Scientist: The target is a class IV aminotransferase from Candidatus Roizmanbacteria, possibly just one domain of it.

Target sequence: MLYLNHHRHILEGTTSNFFTVIGGTLITPKGGILLGITRGVVIELAKKLIIPIIETDLLYSQIPLFDEAFITASNKEVMPVVEIDDQIVGNGKVGRITKRLMSAYTLLR

Starting minibinder: MKPRRFRRRLRRAGITEAVTARVPGAAIVFFRLDGDWLPLYFPDDAPDDDPSRVQLFNPPYSRRQRRAIRRLLR

Predicted starting complex, target first:
Amino acid sequence: MLYLNHHRHILEGTTSNFFTVIGGTLITPKGGILLGITRGVVIELAKKLIIPIIETDLLYSQIPLFDEAFITASNKEVMPVVEIDDQIVGNGKVGRITKRLMSAYTLLR
Amino acid sequence: MKPRRFRRRLRRAGITEAVTARVPGAAIVFFRLDGDWLPLYFPDDAPDDDPSRVQLFNPPYSRRQRRAIRRLLR
Repeated sequence: MLYLNHHRHILEGTTSNFFTVIGGTLITPKGGILLGITRGVVIELAKKLIIPIIETDLLYSQIPLFDEAFITASNKEVMPVVEIDDQIVGNGKVGRITKRLMSAYTLLR
Repeated sequence: MKPRRFRRRLRRAGITEAVTARVPGAAIVFFRLDGDWLPLYFPDDAPDDDPSRVQLFNPPYSRRQRRAIRRLLR
């Protein structure tokens, strides 16, 4: 039994960055020691597209609030996340803001 | 290999922090080893008994991490 699961931050680490959309606002955890380059590009794209974005920590217990989710990694694109463990994100499909960011990212390459 | 089989192996190895994220066509299992979150990519079309289809999601991994992953996938 692991009571630490109640305080775990979502995907805080060195290999990928997590984003969610709640109520039309894009949210990503504050970076650790090593922020991914793809994360920075996505943040700048969101600003250009006038998508509200904030950097704040996310808790595992907040997953039911997520309307959309995606992850980024170095030399990877934006990868939509439609389910986390047994919890469907939004309606289980790739979300509108996620699609806009995926398309904008592809055009930069 | 399917994410459920891998998650059982994590538990047997004493690795208690893991999250599975579903993306189109695959799942990514994130697990915590020595303070780091490590992702592995599990294609949906991979047989449960074929660990060779599991992919490192975001290299680089250290030699120690790669050894631990190989043991977990055996």

All structures and outcomes here are model predictions, with no binding measurements behind them.

What does T16->V do? The threonine sits in a binder loop and has no lasting contact with the target.

Colleague: Predicted binding is unchanged, so the starting design remains the reference. Valine makes no lasting contact either. Elsewhere, the binder's I28 reaches target M79, and its Y41 and Q55 reach target K76, with no net benefit.

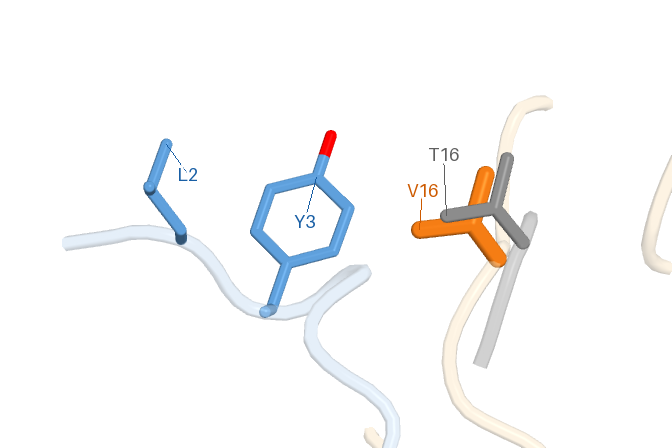
T16->V near target L2 and Y3, with the old side chain gray, the new one orange and target residues blue. Throughout, dashed lines are the polar contacts of just the one model drawn; a bond that most other predictions lack is treated as absent in the text.

Scientist: And N58->E? That loop asparagine rests against target A73.

Colleague: This mutant ranks better and becomes the reference. The glutamate finds no stable partner. Binder I28, Y41 and Q55 gain the same contacts as in the previous mutant, where they brought no benefit, so the contacts don't explain the improvement.

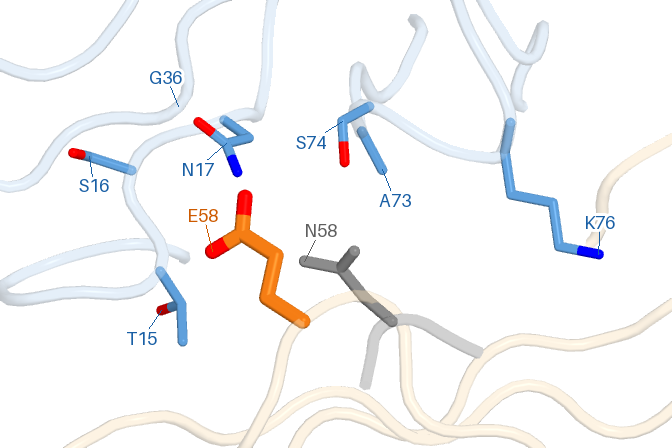
N58->E with target N17, A73, S74 and K76.

Scientist: What about A26->G/F57->R? A26, in the binder's second strand, is clear of the target, while F57 lies against target A73 and M79 from a loop.

Colleague: It is predicted to bind more weakly. Neither new residue holds on to the target, the binder moves, and its Y41 and Q55 lose target K76. Arginine may suit that nonpolar patch poorly, or glycine may loosen the strand, but the effects can't be separated.

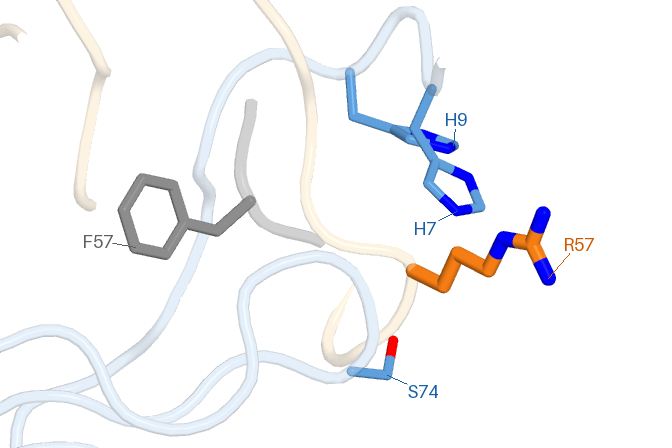
F57->R with target H7, H9 and S74, the old binder overlaid on the new pose.

Scientist: How does A26->G/Q55->P fare? A26 again has no partner, and the loop residue Q55 hydrogen-bonds to target K76.

Colleague: It ranks worse. Proline 55 makes a backbone hydrogen bond to target N75 instead, and binder Y41 leaves target K76. Both weaker mutants contain A26->G, which makes the glycine a suspect, though it is never tested alone.

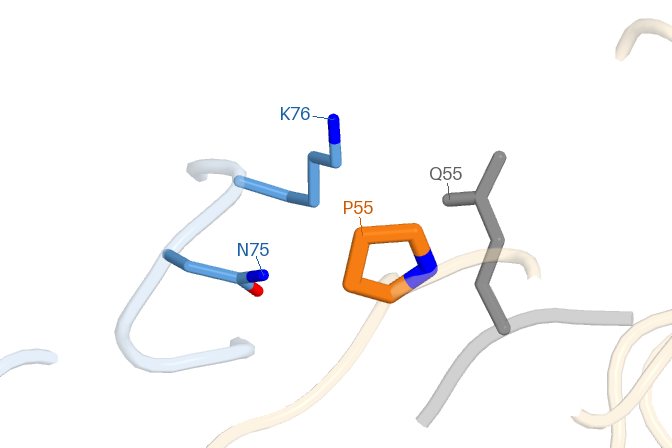
Q55->P with target N75 and K76.

Scientist: Take V23->I, in the binder's first strand. The valine touches target P80 and V81.

Colleague: Predicted binding is reduced. Isoleucine keeps those contacts and adds target M79, but the binder shifts, and its R22, F30 and W37 lose packing against target V82, L11 and E12, respectively. The extra bulk probably nudges the binder away from a better overall fit.

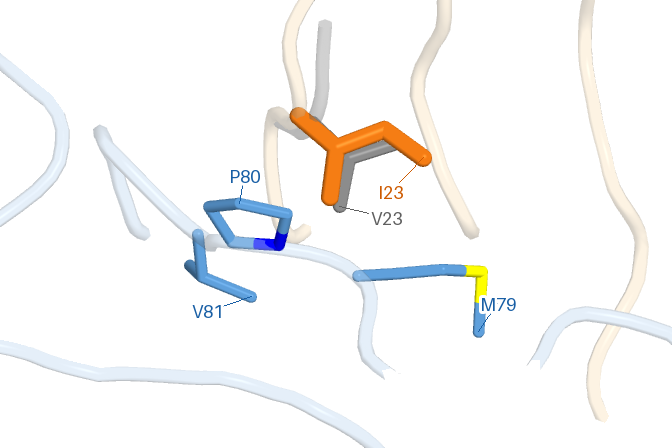
V23->I with target M79, P80 and V81.

Scientist: What happens with F57->E, replacing the ring that lies on target A73 and M79?

Colleague: It ranks about the same, and the reference keeps phenylalanine. Glutamate still touches A73, and as the binder resettles, its V23 picks up target M79. The ring seems dispensable in this design, so its loss alone is unlikely to explain the A26->G/F57->R result.

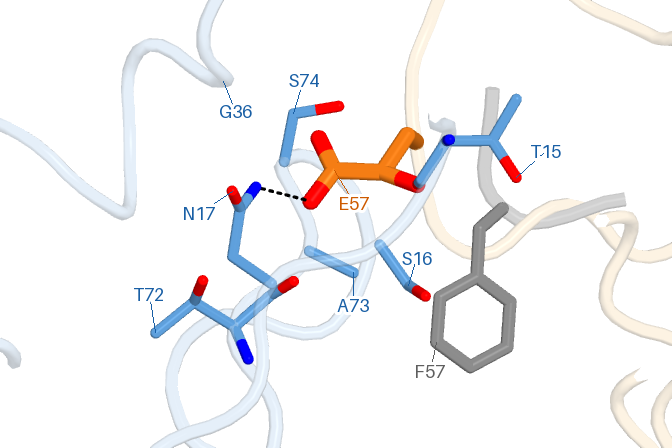
F57->E with target S16, N17, A73 and S74.

Scientist: Consider I28->T/E58->I. I28, in the second strand, touches target M79, and E58 has no regular partner.

Colleague: This mutant is expected to be a much weaker binder. In an altered pose, threonine 28 meets target I71, while isoleucine 58 only grazes target T15 and S16. A polar group now faces a hydrophobic residue and a hydrophobic group faces polar ones, so either mismatch could be responsible.

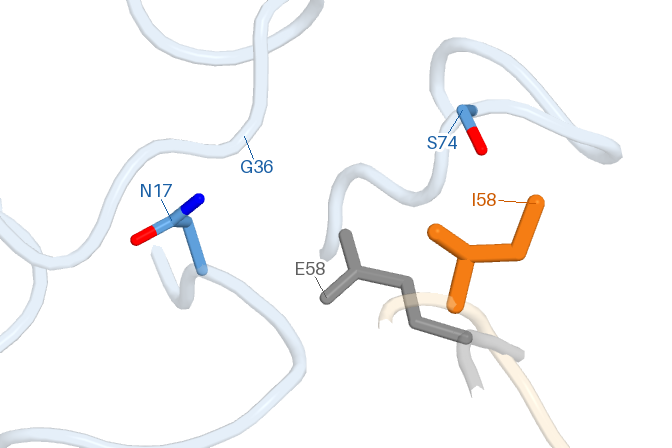
E58->I with target N17, G36 and S74.

Scientist: And P24->R? The proline, in the loop after the first strand, sits against target P80.

Colleague: That replacement is predicted to stabilize the complex, and it joins E58 in the new reference. Arginine only brushes P80. Binder P60 gains target L34, while binder V23 loses target P80. Removing proline may free the backbone to settle differently, but the contacts give no clear explanation.

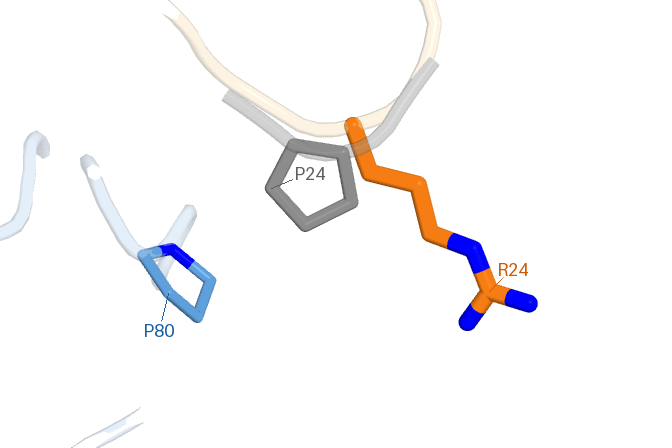
P24->R with target P80.

Scientist: What if that arginine, with its slight touch on target P80, is changed by R24->T?

Colleague: The mutant ranks worse, so arginine stays. Threonine brushes P80 too, but the binder repositions, bringing its F57 to target S16 and its E58 to target N75. Simply removing proline may not be enough. Arginine's length or charge could matter, although no salt bridge accounts for it.

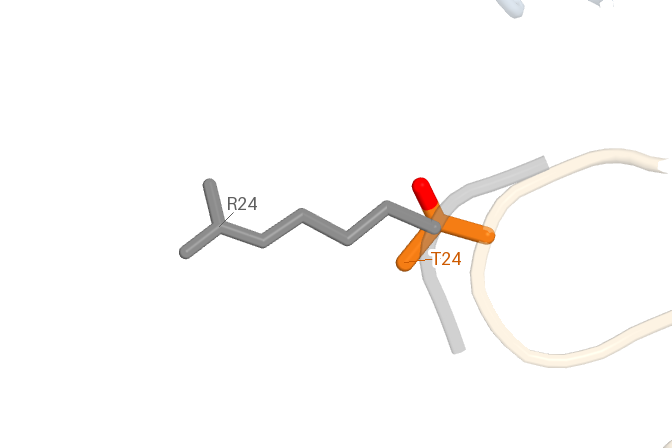
R24->T, with no target residue near enough to be drawn.

Scientist: How about A21->F/E58->D? A21, in the first strand, touches target V81, and E58 now just skims target S74.

Colleague: Predicted binding is improved, and both replacements enter the reference alongside R24. Phenylalanine 21 nestles among target L11, F18, V81 and I84, plausibly filling hydrophobic space that alanine left empty. Aspartate 58 touches target A73 and hydrogen-bonds to target N17 and S74, including the serine's backbone. Its shorter side chain seems to place the carboxylate better than glutamate does. Either replacement, or both, could supply the gain.

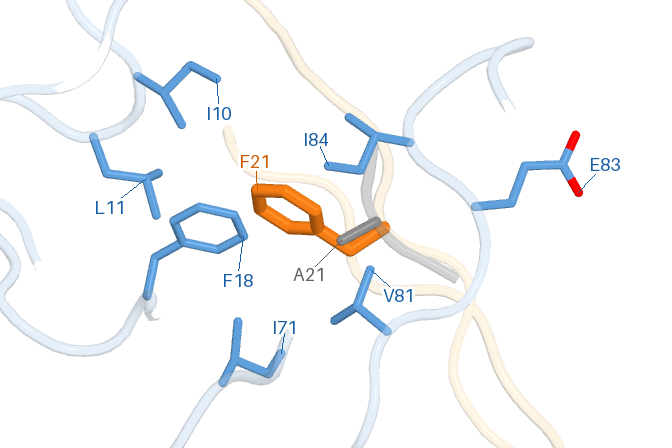
A21->F with target L11, F18, V81 and I84.

Scientist: What does F21->M do, given the ring's contacts with target L11, F18, V81 and I84?

Colleague: Predicted binding holds level, and F21 is retained. Methionine loses I84 but still reaches L11, F18 and V81. The pocket appears to accept a sizable hydrophobic side chain whether or not it is aromatic.

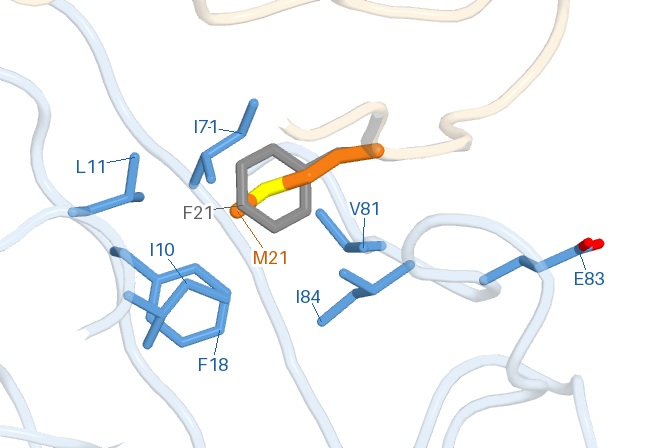
F21->M with target L11, F18, V81 and I84.

Scientist: And F30->T, in the second strand? That phenylalanine leans on target L11.

Colleague: It is predicted to bind far more weakly. Threonine loses L11 and only grazes target T14. The binder shifts, with its F57 leaving target I71 and its D58 leaving target A73. A small polar side chain probably cannot replace the ring's hydrophobic surface.

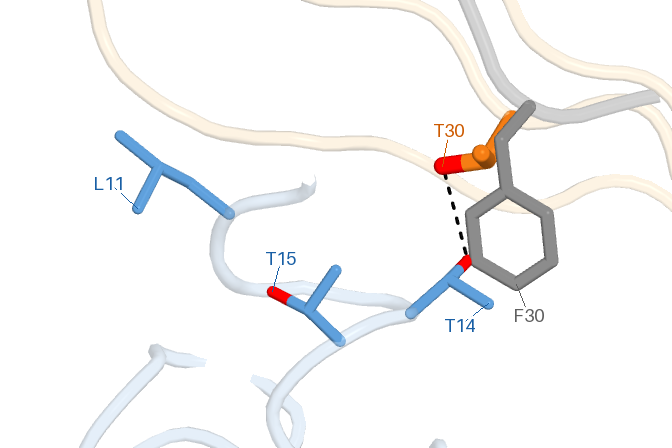
F30->T with target L11, T14 and T15.

Scientist: What about F30->L, at the same contact with target L11?

Colleague: This ranks far worse too, so F30 stays. Leucine makes no lasting target contact. Binder W37 also loses target L11, and binder D58 loses its bond to the backbone of target S74. Hydrophobicity alone seems insufficient: the ring's reach and flat shape may be needed to meet L11 and support neighboring side chains.

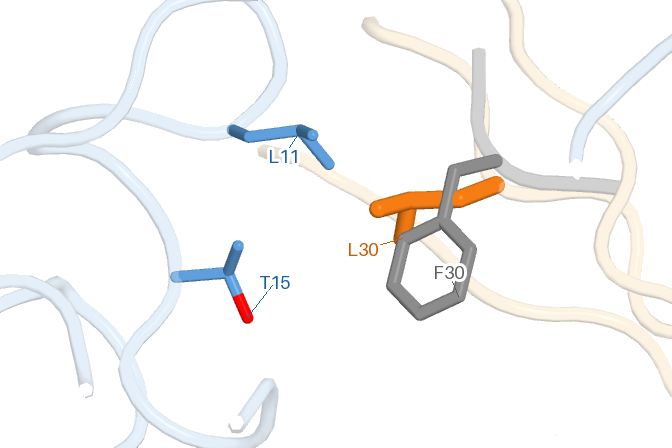
F30->L with target L11 and T15.

Scientist: Consider V19->W/R22->Y, both in the first strand. V19 lightly touches target Y60, I84 and D85. R22 forms backbone hydrogen bonds with target V82 and E83 and lies against both.

Colleague: The pair is predicted to destabilize the complex greatly. Tryptophan 19 contacts target I10, Y60 and I84. Tyrosine 22 keeps the backbone bonds and lies against target E83 and D85. However, binder W37, F57 and D58 lose packing against target L11, I71 and A73. The bulky rings may disturb the wider fit, or the acidic target strand may miss arginine's positive charge.

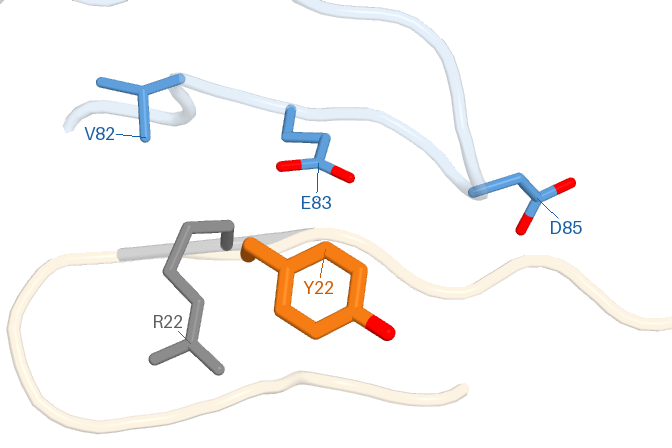
R22->Y with target V82, E83 and D85.

Scientist: How does T16->V/T20->R do? T16 is still free of the target, while T20, in the first strand, hydrogen-bonds to target D85 through its backbone.

Colleague: It is expected to be a weaker binder. Valine 16 remains unengaged. Arginine 20 keeps the backbone bonds and adds a salt bridge to target D86, but binder D58 loses target A73 and the backbone bond to target S74. An exposed salt bridge may not repay those losses. T16->V was neutral in the starting design, which points tentatively to the arginine.

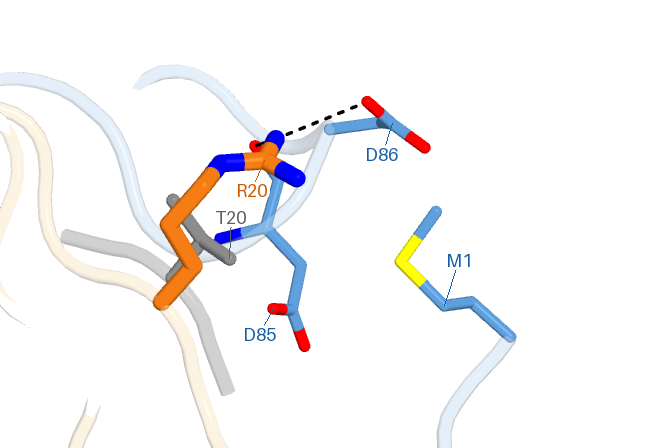
T20->R with target M1, D85 and D86.

Scientist: And A18->R/I28->Q? A18, in the first strand, brushes target D85, and I28 is now in light contact with target I71 and M79.

Colleague: Predicted binding is sharply reduced. The model cannot place this binder reliably, so no new contacts can be described. Both mutants with a polar residue at 28 fare much worse, hinting that isoleucine supports the fold or the interface, but each carries another replacement.

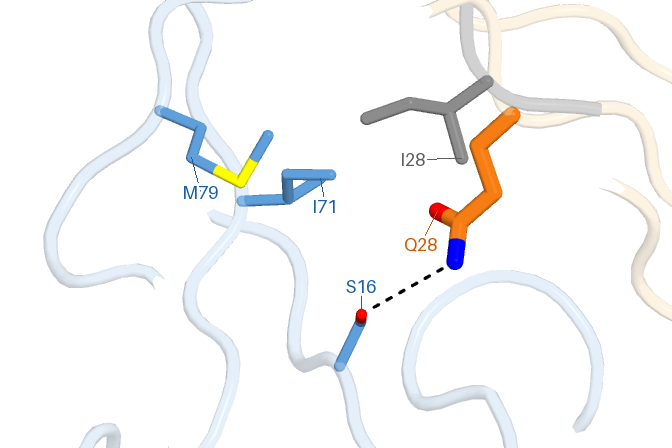
I28->Q with target S16, I71 and M79.

Scientist: Which design ranks best overall?

Colleague: The one carrying A21->F/P24->R/N58->D relative to the start. It ranks far better than the starting design, and its interface is predicted with confidence.

Final sequence: MKPRRFRRRLRRAGITEAVTFRVRGAAIVFFRLDGDWLPLYFPDDAPDDDPSRVQLFDPPYSRRQRRAIRRLLR

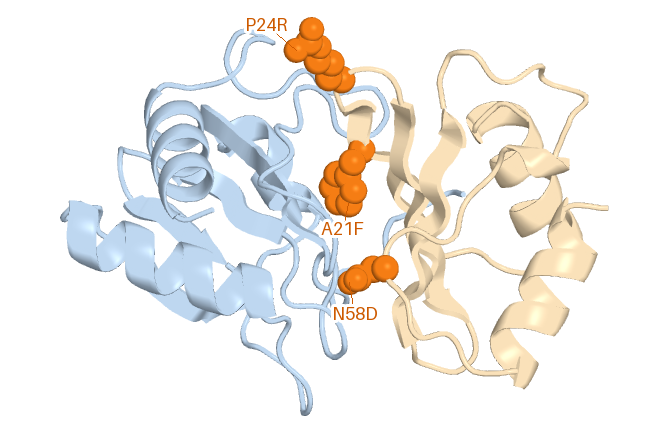
The whole final complex, with the target pale blue, the binder pale orange and the side chains that differ from the start as orange spheres.

Scientist: So what does this target want from a binder?

Colleague: The predictions favor a strand that pairs with target V82, E83 and D85 through the backbones of binder T20 and R22. Binder R7 and E17 add salt bridges to target D85 and R8, though neither is varied here.

Beside that strand, the favored binder has a large hydrophobic residue at 21, phenylalanine or methionine, in the pocket of target L11, F18, V81 and I84. Valine at 23 fits against target M79 and V81. Phenylalanine at 30 is the clearest requirement, covering target L11 together with binder W37. In the loop, aspartate at 58 offers hydrogen bonds to target N17 and S74. Position 57 seems more tolerant, and arginine is preferred at 24 for unclear reasons.

The predictions argue against threonine or leucine at 30 and isoleucine at 23. With less certainty, because the replacements come in pairs, they disfavor glycine at 26, polar residues at 28, arginine at 20 and bulky rings at 19 and 22. A new local contact often comes with losses elsewhere, so the favored side chains are those that fit while leaving the rest of the interface in place.